Student: One tryptophan stands out on the helical face of this target, a neck protein, so I want to know what a binder should put against it and around it. These are the two chains, the second being an 88-residue minibinder.
Target: MANFTGANVCDVVEIETYQPDAFSFGIASNDSKVSYYITQTTNDIFRQLRIEWWPVYKTNVYTDITVLNTAEMVNTKVNLDQFTRAGVYLFLSRYFLPSLSKFRPETEKDRFERMGEHYASEYNKEWRAILEDGVEYDSDAGGTISTSEREPLHGLRRLNR
Starting design: SEKEKEIALLAAKYQILLQHMKNMEDEYNRVKKEYEYYRDNGYYDGDLMLFRIYYKIIKQNLEYFYPIFERKAERILRKLLKAIREYQ

The predicted pose of the binder on its target:
């Protein structure tokens, strides 16, 4: 099932898939910071979609000038399942690892900084790939998306295959 | 007329893309200023790592996507100018 809930781009199990020991360094998986950071990560992804994707999408799909000028992205029409991996990488790089680094001895801070930079790089790669493949957007409001409702950033061409 | 509707639509699309590119630049500049402030003041209102990492993410996004949107905006502008010439 696709994720059109407008919330929770990723969860603890998905985070542990990429960093199995994430919750062993002093912030447990049930800490309120974890759910807060997942929320912030989800909000960041919607913000970036509004900046980097939505204007391109609407210039590609709308032919009525009034609709084009007034249409706004609706969070619950985005399939967040496309963004699970990106969400995990952003959660770790922007929020979770910086929080862990704050409370570590100086001798360990370089490790967390290197991990954070790694996941930031992986986030950028994943983000580019999703936007080039096309974001699934439920334009018919039915909650079910067809392949024809995707609009790649570069039209239909795939740059690296 | 149909040509007038085409011109209006292309103009609106062009302006949306120009505003989009400006919004990307504004976000980059905002994030850059925030990072530079905390770096230069030696200040830990929050984790400097948080500001550094986010600045790198936004900078790399700008460098990758901005030229792509420039080319799309240029293609729309060419279509707009052609439609104007055909109408006149």
């Amino acid at each position: 099932m696709a994720n059109f809930t407008g919330a929770n781009v990723c969860d603890v199990v998905e985070i542990e898939t990429y960093q199995p020991d994430a919750f062993s360094f002093g912030i447990a998986s049930n800490d309120s910071k974890v759910s807060y950071y997942i929320t912030q990560t989800t909000n960041d992804i919607f913000r970036q979609l509004r900046i980097e994707w939505w204007p391109v999408y609407k210039t590609n799909v709308y032919t009525d000038i009034t609709v084009l000028n007034t249409a706004e992205m609706v969070n619950t029409k985005v399939n967040l399942d496309q963004f699970t991996r990106a969400g995990v990488y952003l959660f770790l790089s922007r929020y979770f690892l910086p929080s862990l680094s704050k409370f570590r001895p100086e001798t360990e801070k370089d490790r967390f900084e290197r991990m954070g930079e790694h996941y930031a790089s992986e986030y950028n790669k994943e983000w580019r790939a999703i936007l080039e493949d096309g974001v699934e957007y439920d334009s018919d409001a039915g909650g079910t998306i067809s392949t024809s409702e995707r609009e790649p950033l570069h039209g239909l061409r795939r740059l690296n295959r | 007329s149909e040509k007038e509707k085409e011109i209006a639509l292309l103009a609106a699309k062009y302006q949306i893309l120009l505003q989009h590119m400006k919004n990307m630049e504004d976000e980059y500049n905002r994030v850059k200023k925030e990072y530079e402030y905390y770096r230069d003041n030696g200040y830990y209102d929050g984790d400097l790592m948080l500001f550094r990492i986010y600045y790198k993410i936004i900078k790399q996004n700008l460098e990758y996507f901005y030229p792509i949107f420039e080319r799309k905006a240029e293609r729309i502008l060419r279509k707009l100018l052609k439609a104007i010439r055909e109408y006149q």

Tutor: That tryptophan is the target's W127, and the binder's F65 lies against it, along with the target's R128 and L131. F65 sits on the binder's helix 2, which also runs past the target's S93, P98, E113, E117 and A120. The binder's helix 1 covers the target's I51, P55, T59 and I65. The target's surface mixes greasy patches with charges of both signs. Every structure and outcome here is computed, not measured, so real binding could behave differently.

Student: In the first round, the template takes L50V/F65K/I68V, all on helix 2. What happens?

Tutor: L50V/F65K/I68V is predicted to destabilize the complex, so the template stays as it is. F65 loses the most: as K65 it still meets the target's L131 and now E52, but no longer W127 or R128. V50 keeps its contact with the target's P98, while V68 gives up the one I68 had with H154. A likely reason is that a charged lysine replaces an aromatic ring poorly beside a tryptophan, though the three mutations aren't separated.

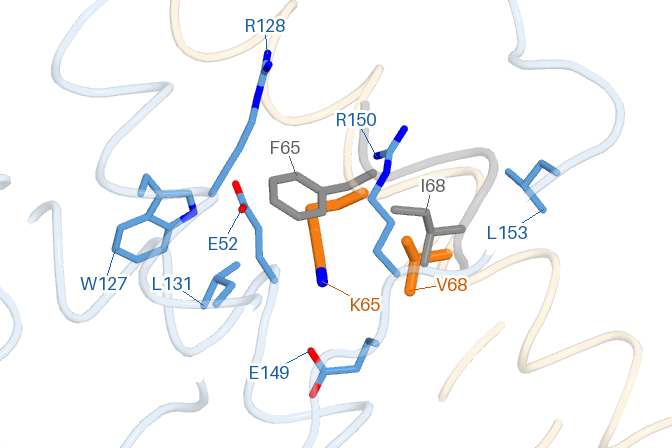
F65K and I68V near the target's E52, W127, R128 and L131, with old side chains gray, new ones orange and target residues blue. Only one of the repeated predictions is pictured each time, with dashes for its possible hydrogen bonds; a bond that most other predictions lack is treated as absent in the text.

Student: Next is Y64E/I68H, again on helix 2. Better or worse?

Tutor: Neither: Y64E/I68H is predicted to leave the complex about as stable as before, and it isn't carried forward. Y64 touches the target's R128 and hydrogen-bonds to its E132. E64 gives up that hydrogen bond but forms a salt bridge with R128. H68 trades H154 for the target's G155 and L156. The new salt bridge may roughly pay for the lost hydrogen bond.

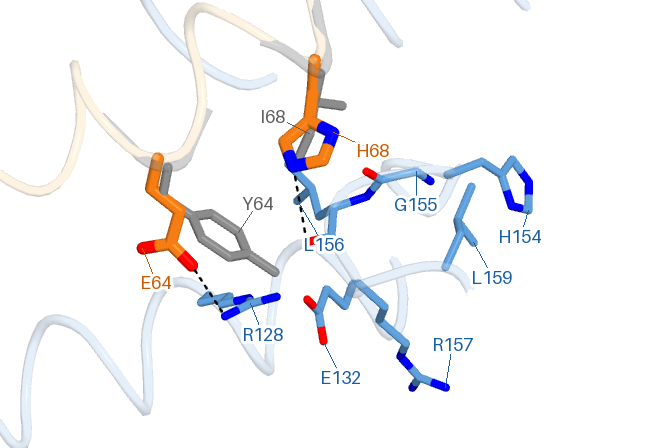
Y64E and I68H beside the target's R128, E132, H154, G155 and L156.

Student: Then E27D/I53F, one mutation on each helix. Does the larger ring at 53 matter?

Tutor: E27D/I53F is predicted to change stability very little, so the template stands. D27 keeps the salt bridge with the target's R47 but loses E27's contact with I51. F53 still touches the target's S93 and G116 and adds E113 and E117. The extra ring surface meets two acidic residues, which may be why more contact brings no clear gain.

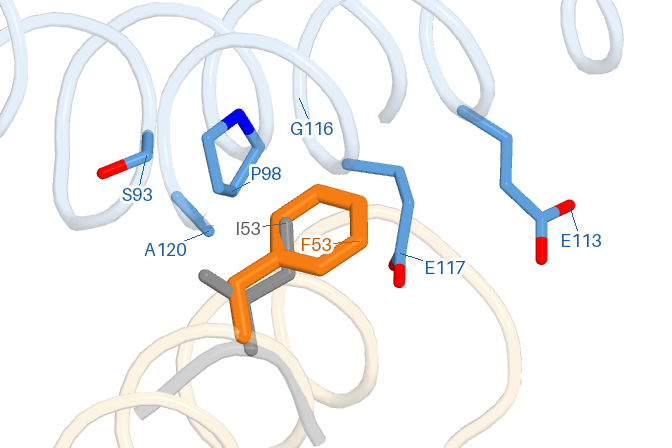
I53F among the target's S93, E113, G116 and E117.

Student: How about L9Q/D47E/L50D, which makes the edge of the interface more polar?

Tutor: L9Q/D47E/L50D is predicted to be neutral for stability, and the template is kept. Q9 still rests against the target's T63 and adds a hydrogen bond to its backbone. E47 swaps D47's contact with P98 for a glancing one with K102, and D50 stays on P98. Position 9 borders a threonine, so a polar side chain plausibly fits there as well as a greasy one.

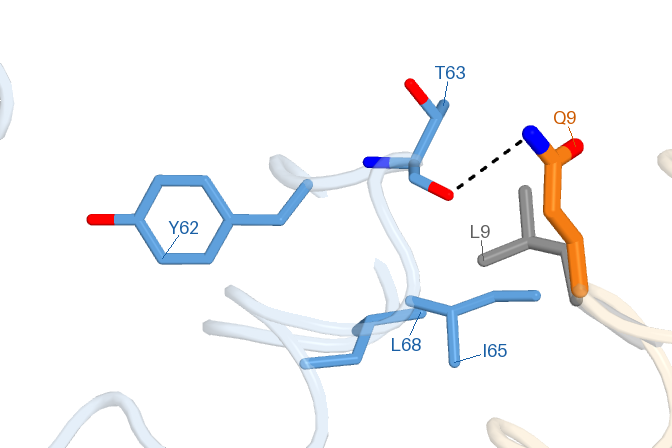
L9Q near the target's Y62, T63, I65 and L68.

Student: R30N/I53V/K56S trims three side chains. What does that cost?

Tutor: Little, by the prediction: R30N/I53V/K56S neither stabilizes nor destabilizes the complex noticeably, and the template doesn't change. R30 sits near the target's R47, an unfavorable pairing of like charges that N30 removes. V53 keeps S93 but loses G116, and S56 gives up K56's salt bridge with the target's E117. Elsewhere, D47 gains a salt bridge with the target's K102. Gains and losses may simply cancel.

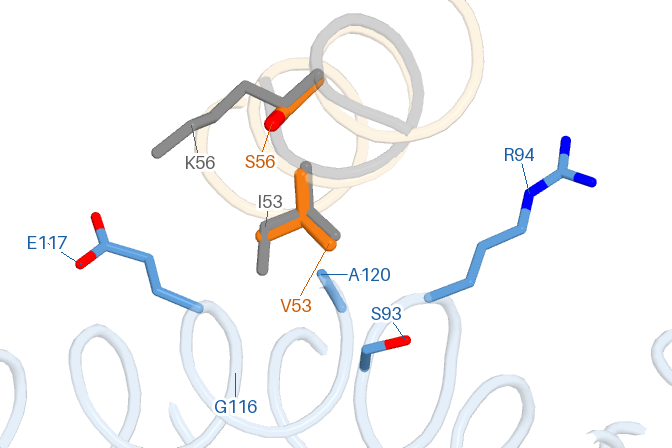
I53V and K56S near the target's S93, G116, E117 and A120.

Student: R30M/I57K/K72Y puts a lysine where I57 was. Is that tolerated?

Tutor: Yes, R30M/I57K/K72Y is predicted to hold stability roughly level, though the template isn't replaced. I57 lies on the target's A120 and Y123. K57 keeps A120, loses Y123 and forms a salt bridge with E117. Y72 keeps V56 and reaches the target's L156 and L159 as well. Against that, M49 loses L97 and P98, and R52 loses its salt bridge with E113. The lysine probably works because an acid is within its reach.

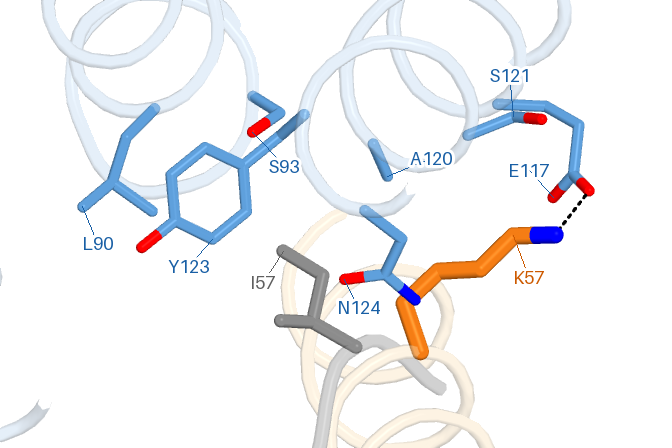
I57K near the target's E117, A120, S121, Y123 and N124.

Student: L17M/R52D/I53V reverses a charge at 52. Surely that shows?

Tutor: Not clearly: with L17M/R52D/I53V the predicted stability is essentially unchanged, and the template remains. R52 has a salt bridge with the target's E113, whereas D52 sits near E117, acid beside acid. M17 keeps T59 and adds the target's V56, and V53 again keeps only S93. The charge reversal looks unfavorable on paper, and the contacts don't fully explain why it costs so little.

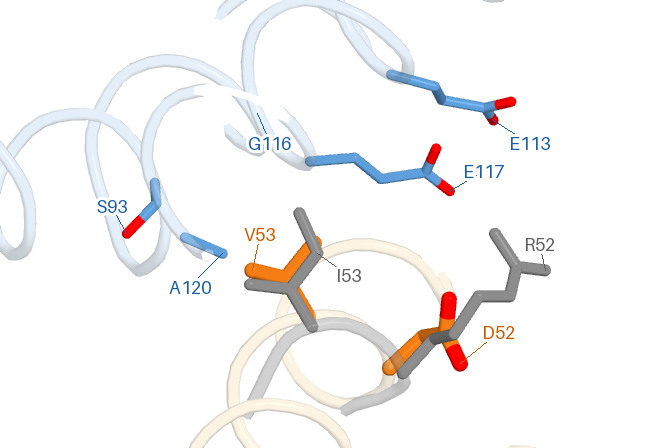
R52D and I53V near the target's S93, E113, G116 and E117.

Student: And D47E/K56F/Q60H, three mutations along helix 2?

Tutor: D47E/K56F/Q60H is predicted to make no real difference to stability, so nothing is carried over. F56 exchanges K56's salt bridge with the target's E117 for contact with A120. H60 loses Q60's hydrogen bond to the target's N124 and only grazes N124 and R128, while E47 just reaches K102. Since K56S is also tolerated in its round, the salt bridge at 56 may be worth little.

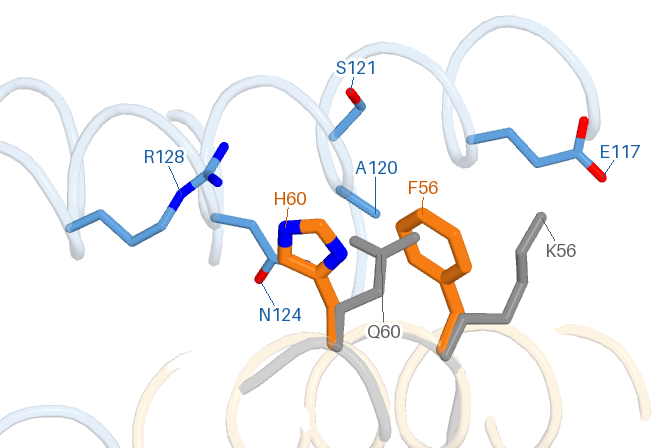
K56F and Q60H near the target's E117, A120, N124 and R128.

Student: I16L/D47I keeps one residue greasy and makes another greasy. Which way does it go?

Tutor: I16L/D47I is predicted to leave stability where it was, and the template is retained. I16 touches the target's P55, K58, T59 and L68; L16 keeps only K58 and L68. I47 has no lasting contact with the target, so D47's touch on P98 goes. Leucine is as greasy as isoleucine and the same size, which may soften the lost contacts.

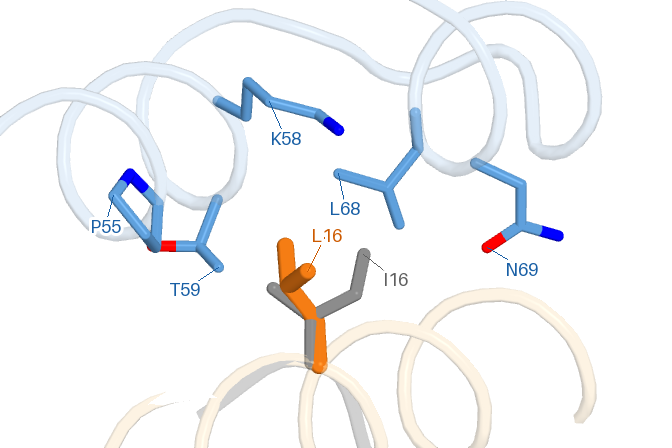
I16L among the target's P55, K58, T59 and L68.

Student: L9I/K13F sits entirely on helix 1. What does the model say?

Tutor: L9I/K13F is predicted to destabilize the complex, so the template stays. K13 hydrogen-bonds to the backbone of the target's T59. F13 still touches T59 and adds L68, but cannot make that side-chain hydrogen bond. I9 keeps T63 and gains I65, while L17 loses T59. Losing the lysine's hydrogen bond is a plausible cause, though the two mutations come together. A new salt bridge between D47 and the target's K102 doesn't rescue the design.

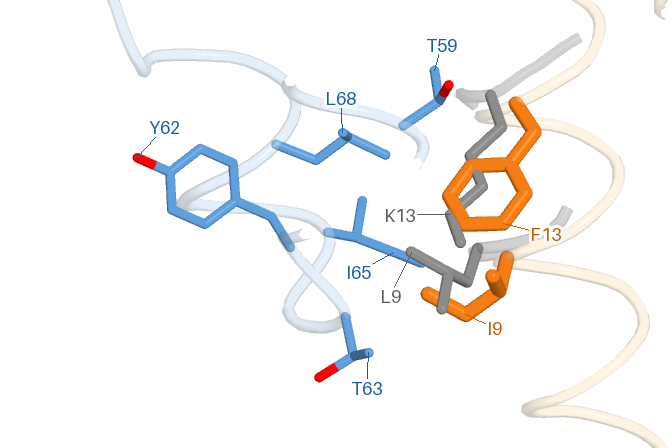
L9I and K13F near the target's T59, T63, I65 and L68.

Student: K13F returns in K13F/E27L/I53L. Does the company it keeps matter?

Tutor: K13F/E27L/I53L is predicted to destabilize the complex strongly, and the template is unchanged. The model finds no pose it trusts, so new contacts can't be read. In the template, K13 bonds to T59, E27 forms a salt bridge with the target's R47, and I53 touches S93 and G116. Two charged residues become greasy at once, which may contribute, but no single mutation can be blamed.

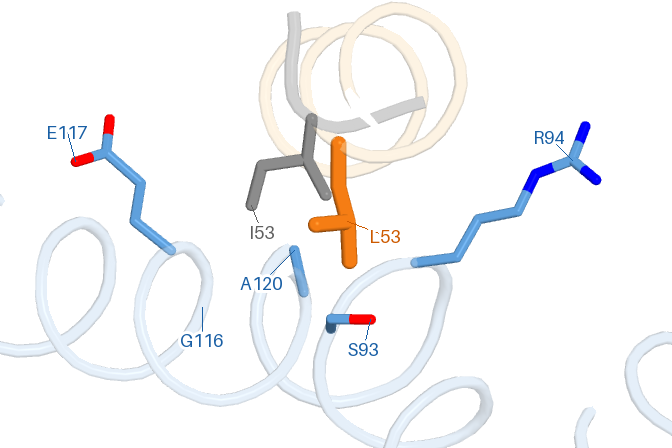
I53L laid onto the earlier design's pose, near the target's S93, G116, E117 and A120.

Student: L50F/Q60E adds a ring at 50 and a charge at 60. Outcome?

Tutor: L50F/Q60E is predicted to stabilize the complex, and both mutations enter the template. L50 touches only the target's P98; F50 also reaches Y95 and S99. E60 keeps the hydrogen bond to the target's N124. Nearby, D47 gains a salt bridge with K102, and K56 touches A120. The larger greasy side chain at 50 probably helps by covering more surface, but Q60E may share the credit.

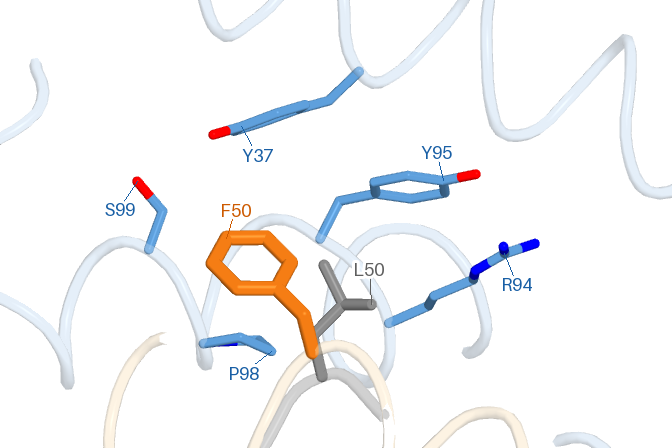
L50F near the target's Y95, P98 and S99.

Student: On that new template, A8E/H20S/I53S. Is a serine at 53 too small?

Tutor: Apparently not: A8E/H20S/I53S is predicted to keep stability much the same, and the template stays with F50 and E60. I53 now touches the target's S93, G116 and E117. S53 gives those up for a hydrogen bond to the backbone of S93. S20 keeps H20's contact with P55 and adds a hydrogen bond to the backbone of I51. E8 grazes I65 much as A8 does. New polar bonds may offset the lost greasy contact.

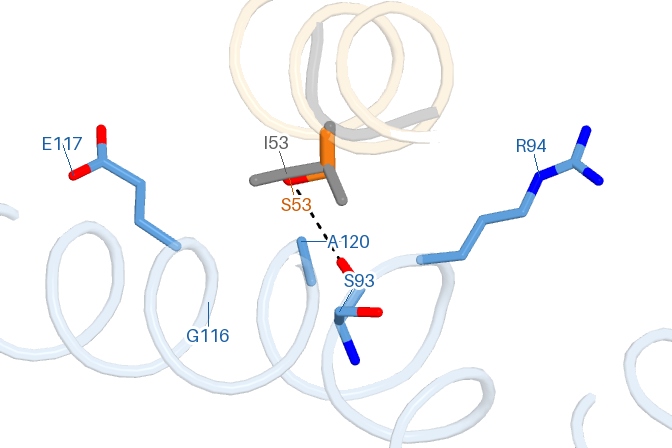
I53S near the target's S93, G116 and E117.

Student: Y54D/F69N removes two aromatic rings. How does it fare?

Tutor: Y54D/F69N is predicted to be about even with the template, which is kept. Y54 lies against the target's R94, and D54 makes a salt bridge with it instead. N69 loses F69's contact with E52 and only grazes V56. F50 shifts too, gaining R94 but losing P98 and S99. The opposite charge facing R94 may compensate for some of the lost contact.

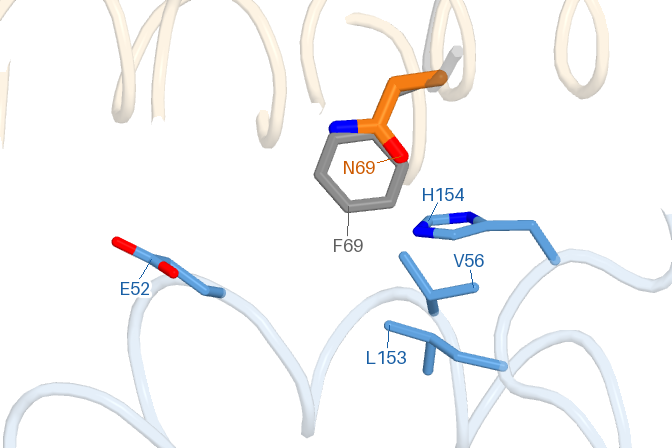
F69N near the target's E52 and V56.

Student: H20S/E25K/F50M takes the ring at 50 back out. Does that undo the earlier gain?

Tutor: No, H20S/E25K/F50M is predicted to stabilize the complex further, and all three mutations join the template. M50 keeps the target's Y95 and P98, gives up S99 and gains R94. S20 keeps P55, and position 25 has no lasting target contact before or after. D45 gains a salt bridge with the target's K109, and N61 a hydrogen bond to N124. Methionine is long and greasy, which may suit this patch, but the contacts can't apportion the gain.

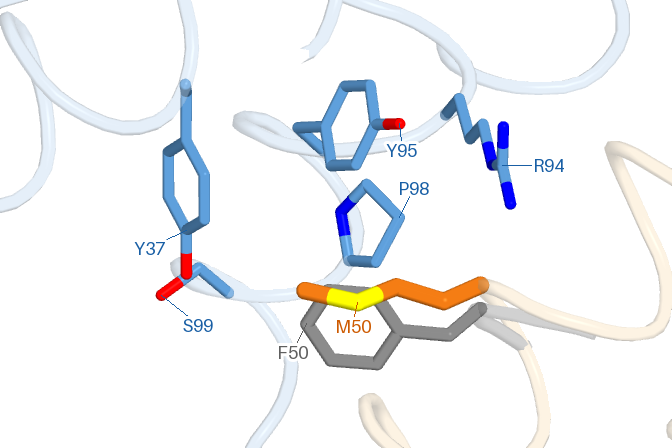
F50M near the target's R94, Y95, P98 and S99.

Student: And L17F/E27Y on helix 1?

Tutor: L17F/E27Y is predicted to have no appreciable effect on stability, so the template stands. F17 makes fuller contact with the target's V56 and T59. Y27 still touches R47 and I51 but loses E27's salt bridge with R47. A12 loses I65, K13 loses L68, and D45 loses its salt bridge with K109. Added aromatic surface may be balancing lost charge pairing.

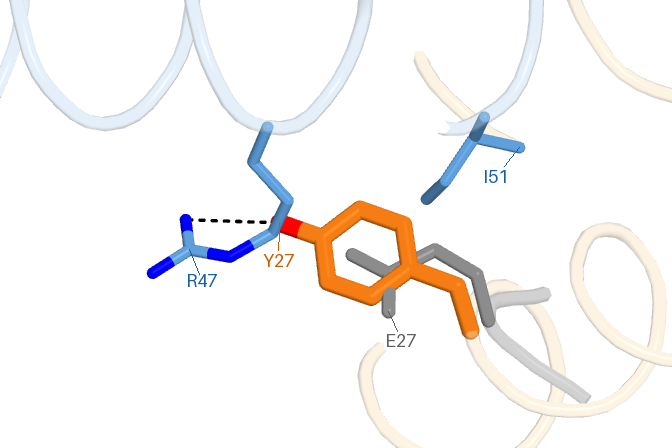
E27Y near the target's R47 and I51.

Student: So which design finishes on top, and what does this target want?

Tutor: The best is the template from the H20S/E25K/F50M round. It differs from the start by H20S, E25K, L50M and Q60E, and is predicted to stabilize the complex far more than the starting design does.
Final design: SEKEKEIALLAAKYQILLQSMKNMKDEYNRVKKEYEYYRDNGYYDGDLMMFRIYYKIIKENLEYFYPIFERKAERILRKLLKAIREYQ

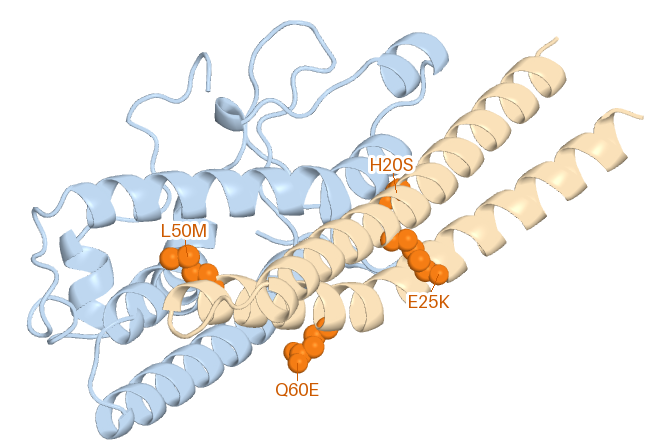
The whole final complex, target pale blue and binder pale orange, with the side chains that differ from the start as orange spheres.

Student: Turn that into advice, position by position.

Tutor: The predictions favor a long, greasy side chain at 50, against the target's Y95 and P98: phenylalanine and methionine both appear in improved designs, valine in a weaker one. Aspartate is tolerated there, so the preference isn't absolute. At 65, keep an aromatic against W127; lysine appears only in a weaker design, alongside other mutations. At 13, keep the lysine that bonds to T59, since phenylalanine is present in both rounds that include it and lose ground, though never alone. At 60, glutamate keeps the bond to N124 and belongs to an improved design.

Acids at 45 and 47 can pair with the target's K109 and K102, but that is a bonus: changes at 47 are tolerated, and the K102 pairing also appears in weaker designs. Position 53 accepts valine, phenylalanine and serine, so it is a place to vary. Position 27 accepts aspartate or tyrosine beside R47; leucine is seen only in the combination that collapses. Above all, avoid putting a charge against the tryptophan or stripping several polar anchors at once, and test mutations singly wherever the credit is still shared.